Antibody recognition of a helical site on a terminase

The site on this terminase, from a viral metagenome, poses a problem of mixed chemistry. Its helices expose alanines, valines and leucines among charged and amide side chains, so a binder must cover a nonpolar surface while leaving the polar groups paired or solvated.

Target: MATDSYTYGLSREEGQRLLVYRRALSAARTLLPHSPATHEVTAALSLALLDLLNLRDERRRDESRHQEEEHVEAMREEASRG

Starting antibody Fv: VH: QVQLKESGPGLVAPSQSLSITCTVSGFSLTSYSVNWVRQPPGKGLEWLGMILGNGNTVYNSALKSRLSISKDNSKSQVFLKMNSLHTDDTARYYCARNQTFGLGYWGQGTTLTVSS VL: DIQMTQSPASLSASVGETVTITCRASGNINHFLAWYQQKQGKSPQLLVYYADVLEDGVPSRFSGSGSGTQYSLKINSLQPEDFGSYYCQHSLGLRLTFGGGTKLEIK

Backbone model:
């Protein structure tokens, strides 16, 4: 979990969903330009990509907040030694 | 923690209007789409519509003339409004958030009874 | 709009059995299909997305398969907690459509 996030900047869930998104994109490339489903596939993929990027951004915000909390606690501990 | 919670009037007379509120926490309404789904007693699920992060709406074609979905991003609230209620609109109403190719998070639902 | 036909509507099975639930779309949905479980009195829960990918935390005895217009959910070695209702749902485009549901009952 933490090692996966550190190594690639992605959680396990993010990594799995990215792979699924890439499968879907690859499958969509086999659609002909004249297929009536092309627009609908594109819309579904666009929404899925947005959800994936939001998941990543939320995790990064949570990690930054945790790091700031650790920093504040370290400063508090240092002050108590002085 | 992503959470969604529906609240509504419980009982409404036919021909009146419904307003149900979905209050969300753990995510921003500007980032994610929220869907409305209903389930009549003993029956299946019916998708009603959604509101995207940018505010655009998509509705079930059969119900579009009676539905309006809106939100207040700053209050973390999504609103479902439905006009011209029938007894057939009696159902449990859920809000649910998108999560890459599916509805990953659901509220507990709130029951609406349409009865005179 | 694409219509979803789910079968069977109800199914009785014993703990330990393997069951299969089928969903048919009126047009090609290109793997944009999800499965949900709904236990009595509870909200639906996502089981499978993109036809064959298990949601995090879902037991491996569940599996999805299919392509084009035909999709299936398989539950191996049924457990007591698996009884309830199951719904498929396509997500092609921005409009969503649920199947009619399958009630899975203990025999």
């Amino acid at each position: 979990m933490a090692t996966d996030s550190y190594t690639y900047g992605l959680s396990r869930e993010e990594g799995q969903r990215l792979l699924v998104y890439r499968r879907a994109l690859s499958a969509a490339r086999t659609l002909l330009p004249h297929s009536p489903a092309t627009h609908e596939v594109t819309a579904a993929l666009s929404l899925a990509l947005l959800d994936l990027l939001n998941l990543r951004d939320e995790r990064r915000r949570d990690e930054s907040r945790h790091q700031e909390e650790e920093h504040v606690e370290a400063m508090r501990e240092e002050a108590s030694r002085g | 923690q992503v959470q969604l919670k529906e609240s509504g009037p419980g009982l409404v007379a036919p021909s009146q209007s419904l307003s149900i509120t979905c209050t969300v926490s753990g995510f921003s309404l500007t980032s994610y789409s929220v869907n409305w789904v209903r389930q009549p007693p003993g029956k299946g699920l019916e998708w009603l519509g959604m509101i995207l992060g940018n505010g655009n709406t998509v509705y079930n074609s059969a119900l579009k003339s009676r539905l309006s979905i809106s939100k207040d991003n700053s209050k973390s609230q999504v609103f479902l409004k439905m006009n011209s209620l029938h007894t057939d609109d009696t159902a449990r109403y859920y809000c649910a958030r998108n999560q890459t190719f599916g509805l990953g998070y659901w509220g507990q639902g709130t029951t609406l009874t349409v009865s005179s | 709009d694409i219509q979803m036909t789910q079968s069977p509507a109800s199914l009785s099975a014993s703990v330990g059995e393997t069951v299969t639930i089928t969903c048919r779309a009126s047009g090609n949905i290109n793997h944009f299909l999800a499965w949900y479980q709904q236990k009595q009195g509870k909200s639906p829960q996502l089981l499978v997305y993109y036809a064959d990918v298990l949601e995090d935390g879902v037991p491996s005895r569940f599996s999805g398969s299919g392509s084009g217009t035909q999709y299936s959910l398989k539950i191996n070695s049924l457990q007591p907690e698996d009884f309830g209702s199951y719904y498929c749902q396509h997500s092609l485009g921005l409009r969503l459509t649920f199947g009619g549901g399958t009630k899975l009952e203990i025999k």

Heavy- and light-chain residues carry the prefixes H: and L:, and target residues carry none. Numbering is sequential along each chain. Every structure and binding effect described here is predicted by computation, not measured. Each variant is compared with the parent sequence, the best design so far.

1. H:Ser31→Arg with L:Ser91→Asn scores above the starting design and becomes the parent sequence. In CDR-H1, arginine keeps serine's backbone hydrogen bond and packing with Asn54, hydrogen-bonds to it further, and reaches Asp57 for a salt bridge. L:91 only grazes Ala44 either way, so arginine is the likelier contributor.

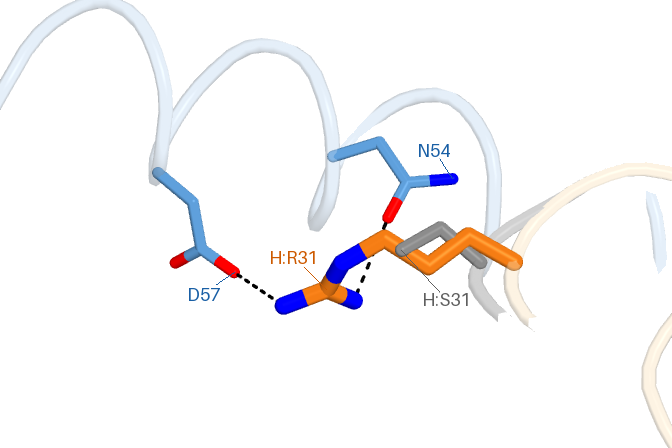
H:Ser31→Arg beside Asn54 and Asp57, with the old side chain gray, the new one orange and target residues blue. In every panel, a dashed line is a polar contact in that particular model; the text follows the consensus of the predictions, so the two can differ.

2. H:Leu52→Gln with L:Val53→Ala scores about level with the parent sequence, which is retained. Glutamine scarcely reaches Leu47, while the shorter CDR-L2 side chain keeps Val20 but releases Gln16. That packing appears dispensable.

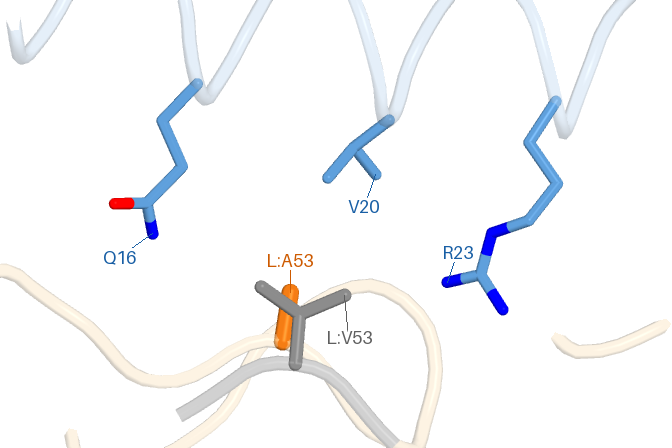
L:Val53→Ala near Gln16, Val20 and Arg23.

3. Combining H:Tyr32→Phe, L:Asn30→Ser, L:Tyr49→Leu and L:Asn91→Asp gives a variant that scores below the parent sequence. Phenylalanine adds packing against Leu55 and Glu58, and leucine preserves contact with Arg17 and Val20. However, serine withdraws from Val41 and H:Phe101 loses Leu45, so poorer nonpolar coverage may be responsible.

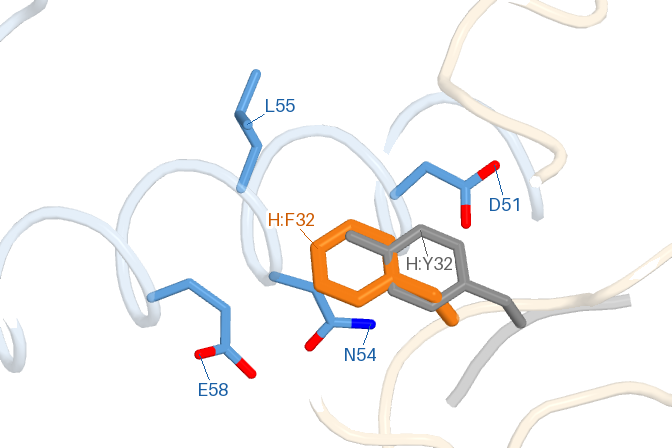
H:Tyr32→Phe among Asp51, Asn54, Leu55 and Glu58.

4. L:Tyr50→Trp with L:Leu94→Ile scores far below the parent sequence. Both keep their contacts, tryptophan adding Ala27 and isoleucine Leu47. Nearby, L:Asn30 loses Val41 and L:Leu92 loses Glu40, which pairs with L:Arg95. These exchanges do not explain so large a drop.

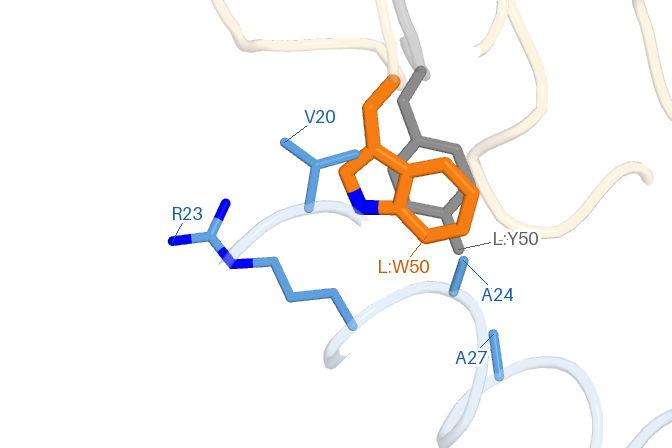
L:Tyr50→Trp with Val20, Arg23, Ala24 and Ala27.

5. With H:Arg31→Gly and H:Tyr105→Thr, the variant scores below the parent sequence. Glycine retains only the backbone hydrogen bond to Asn54, surrendering the other contacts there and the Asp57 salt bridge. Since H:Tyr105 merely brushes Glu13, losing arginine probably matters more.

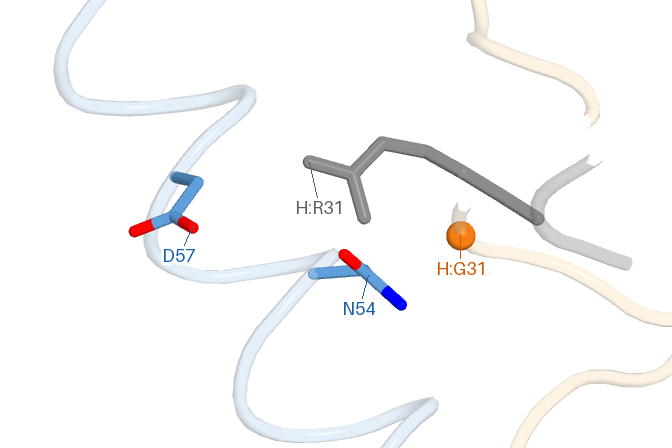
H:Arg31→Gly beside Asn54 and Asp57.

6. H:Tyr32→Thr and H:Asn98→His together score about the same as the parent sequence and are not kept. Histidine in CDR-H3 turns marginal contacts into packing against Leu47 and a hydrogen bond to Asp51. Meanwhile H:31 and H:32 lose packing against Asn54, perhaps cancelling the gain.

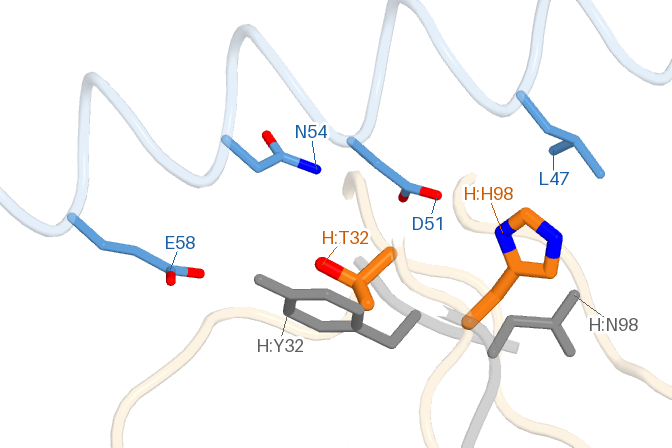
H:Tyr32→Thr and H:Asn98→His with Leu47, Asp51, Asn54 and Glu58.

7. L:Phe32→His with L:Gly93→Arg scores below the parent sequence. Histidine abandons phenylalanine's packing against Val41 and Ala44, a patch presumably ill suited to a polar ring. Arginine meets Ala37 and trades a backbone hydrogen bond with Glu40 for a salt bridge. H:Thr100 also loses its backbone bond to Asp51.

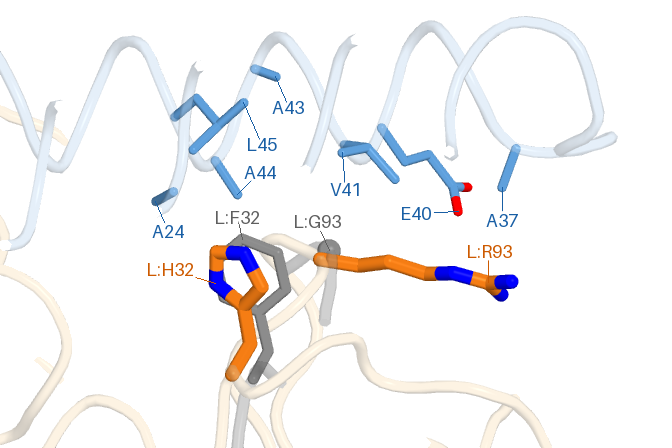
L:Gly93→Arg and L:Phe32→His near Ala37, Glu40, Val41 and Ala44.

8. The variant carrying H:Tyr105→Arg, L:Phe32→Ile, L:Tyr49→Asn and L:Leu94→Ile scores far below the parent sequence. L:Ile32 leaves Val41, framework residue L:Asn49 reaches neither Arg17 nor Val20, and L:Ile94 only skims Ala43. L:Gly93 loses its bond to Glu40, and H:Arg105 finds no stable partner. Widespread loosening of the light chain is a plausible cause.

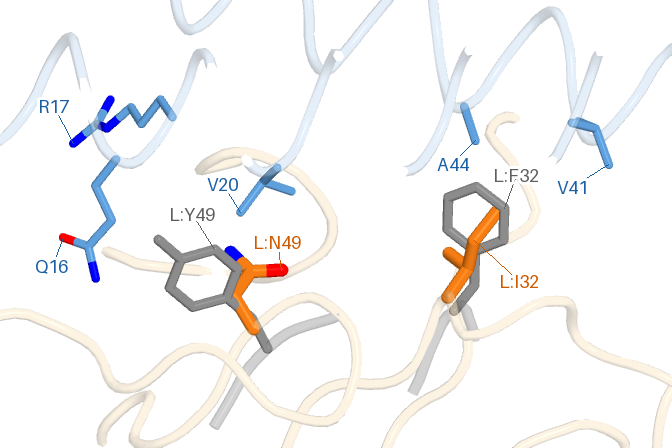
L:Phe32→Ile and L:Tyr49→Asn with Gln16, Arg17, Val20, Val41 and Ala44.

9. Together, H:Arg31→Lys, L:Tyr50→Ser, L:Val53→Leu and L:Gly93→Gln score far below the parent sequence. The original residues engage Asp57, the surface around Val20 and the Glu40 backbone. The variant cannot be placed reliably on the target, so the fate of these contacts is unknown.

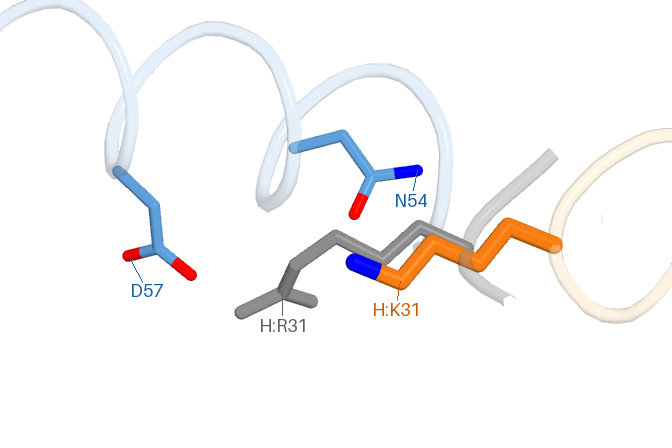
H:Arg31→Lys with Asn54 and Asp57.

10. L:Asp52→Gly with L:Val53→Ile scores far below the parent sequence. No dependable model of the complex emerges. Glycine removes the carboxylate that pairs with Arg23, a possible cause, although added bulk beside Gln16 and Val20 cannot be excluded.

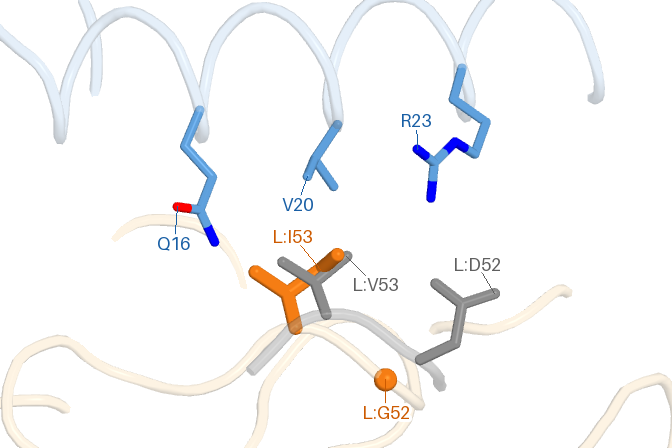
L:Val53→Ile and L:Asp52→Gly with Gln16, Val20 and Arg23.

11. L:Tyr50→Trp with L:Leu92→Arg scores roughly level with the parent sequence, which stands. Tryptophan covers Val20 and Ala24 but releases Arg23. Arginine keeps Val41, adds Ala37 and forms a salt bridge with Glu40. Either it compensates for tryptophan, or tryptophan is tolerated and variant 4 suffers mainly from L:Ile94.

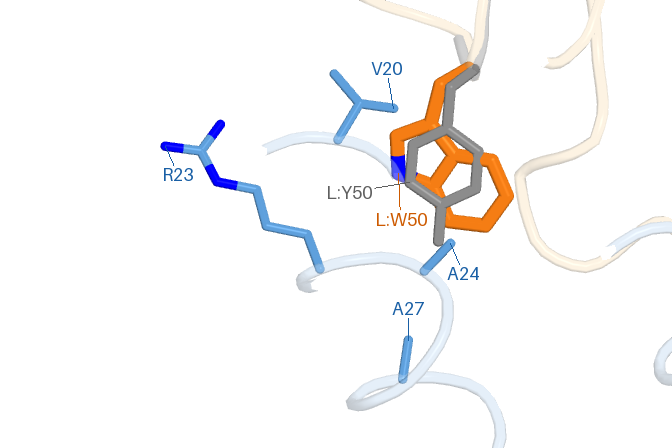
L:Tyr50→Trp near Val20, Arg23, Ala24 and Ala27.

12. Pairing H:Thr100→Lys with L:Tyr49→His yields a variant scoring far below the parent sequence. Its placement is uncertain. Both original residues lie against Arg17, and threonine also hydrogen-bonds to Asp51. Lysine may repel Arg17, while the smaller histidine may cover it less well.

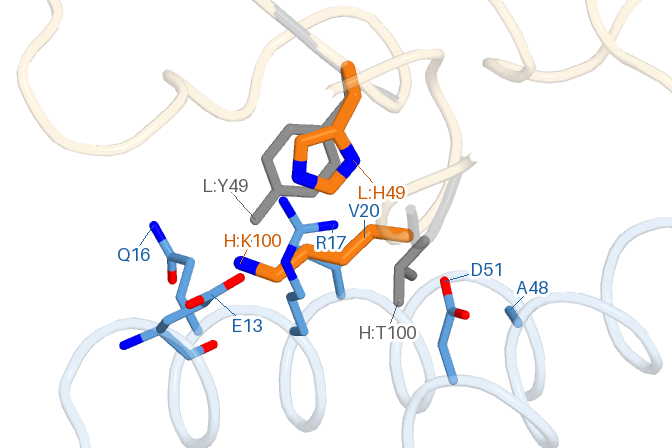
H:Thr100→Lys and L:Tyr49→His, superimposed on the parent complex, near Arg17, Val20 and Asp51.

13. L:Asn30→Tyr with L:Leu96→Trp scores above the parent sequence and replaces it. Where asparagine meets only Val41, the CDR-L1 tyrosine also covers Leu31 and Ala37. Tryptophan just reaches Leu47, whereas leucine has no stable contact. Broader nonpolar coverage probably helps, though neither replacement is tested alone.

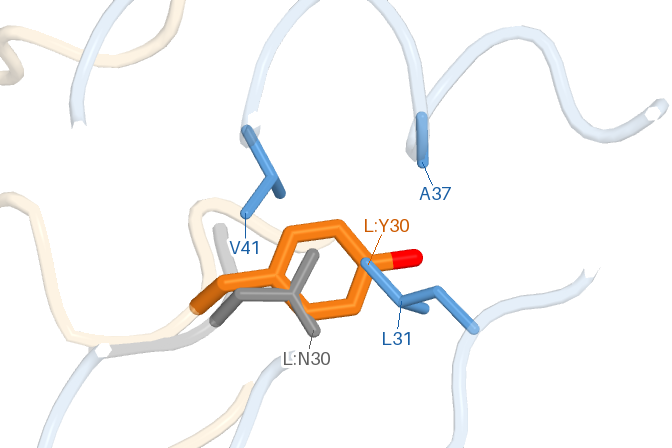
L:Asn30→Tyr beside Leu31, Ala37 and Val41.

14. H:Ser33→Val, H:Leu52→Gln, H:Asn98→Tyr and L:Val53→Ala jointly score above the parent sequence, and all are carried forward. Tyrosine rests against Leu47, Ala48 and Asp51, a surface asparagine hardly reaches, and L:Phe32 picks up Leu45. The other new residues make only glancing contacts, and two of them leave variant 2 level, so tyrosine is the probable contributor.

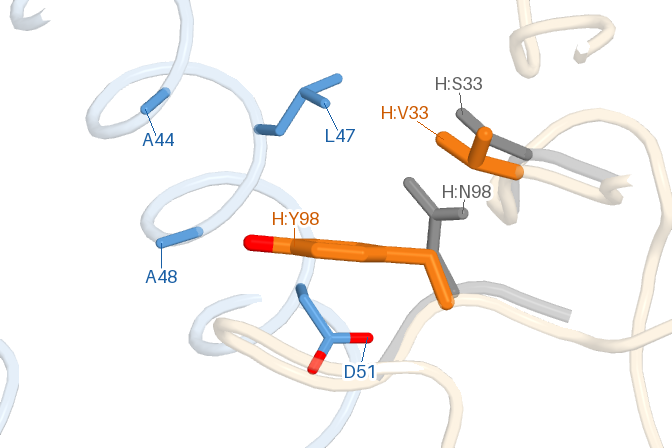
H:Asn98→Tyr and H:Ser33→Val with Ala44, Leu47, Ala48 and Asp51.

15. H:Tyr32→His with H:Phe101→Tyr scores below the parent sequence. Histidine releases Asn54 but gains a hydrogen bond to Asp51 and packing against Leu55 and Glu58. The CDR-H3 tyrosine loses Ala24 and Leu45, suggesting that a hydroxyl fits this nonpolar patch poorly.

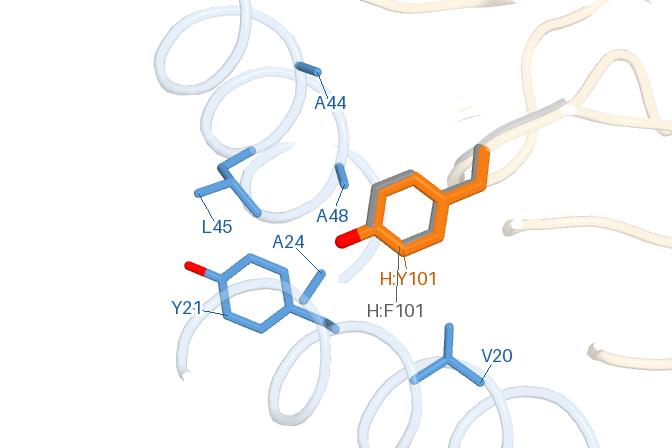
H:Phe101→Tyr among Val20, Tyr21, Ala24, Leu45 and Ala48.

16. With H:Tyr98→Trp, H:Thr100→Lys, L:Tyr50→Met and L:Gly93→Trp, the variant scores far below the parent sequence. H:Trp98 keeps only Leu47, methionine loses Ala24, and L:Trp93 exchanges the Glu40 backbone bond for packing. Lysine brings positive charge close to Arg17, and neighbouring H:Phe101 loses Tyr21 and Leu45. Repulsion would fit variant 12 too, but is not isolated.

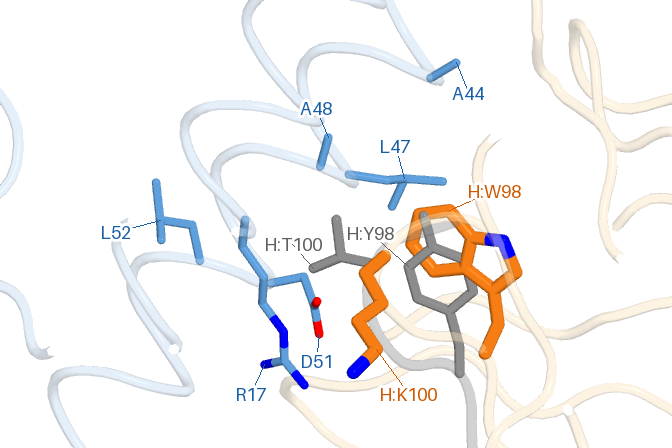
H:Thr100→Lys and H:Tyr98→Trp near Arg17, Leu47, Ala48 and Asp51.

Variant 14 is the best overall, scoring far above the start with a confidently predicted interface. It accumulates H:Arg31, H:Val33, H:Gln52, H:Tyr98, L:Tyr30, L:Ala53, L:Asn91 and L:Trp96.

Final design: VH: QVQLKESGPGLVAPSQSLSITCTVSGFSLTRYVVNWVRQPPGKGLEWLGMIQGNGNTVYNSALKSRLSISKDNSKSQVFLKMNSLHTDDTARYYCARYQTFGLGYWGQGTTLTVSS VL: DIQMTQSPASLSASVGETVTITCRASGNIYHFLAWYQQKQGKSPQLLVYYADALEDGVPSRFSGSGSGTQYSLKINSLQPEDFGSYYCQHNLGLRWTFGGGTKLEIK

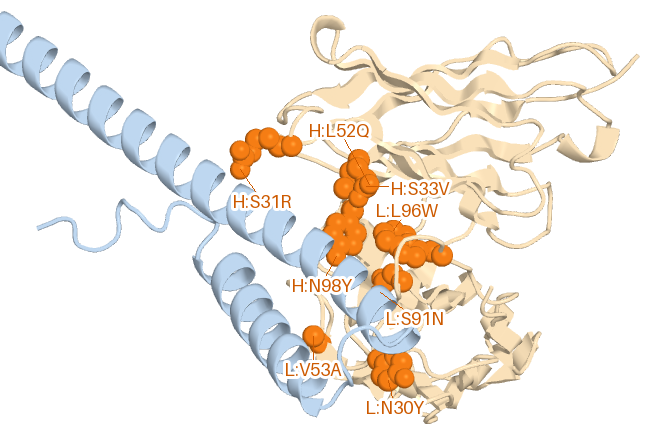
The final complex, with the target pale blue, the binder pale orange and changed side chains as orange spheres.

For this target, the predictions favor aromatic cover of the nonpolar surface: H:Phe101 spanning Val20, Tyr21, Ala24, Leu45 and Ala48, H:Tyr98 over Leu47, L:Tyr30 and L:Phe32 around Val41, and L:Tyr49 and L:Tyr50 around Val20. They also favor matched polar partners, namely H:Arg31 for Asn54 and Asp57, L:Asp52 for Arg23, a small neutral H:Thr100 between Arg17 and Asp51, and L:Gly93 against the Glu40 backbone. Because the replacements come in groups, the cautions are inferences: avoid positive charge at H:100, a hydroxyl at H:101, isoleucine at L:94, bulk at L:93, loss of the H:31 or L:52 salt bridge, and smaller side chains at L:32 and L:49.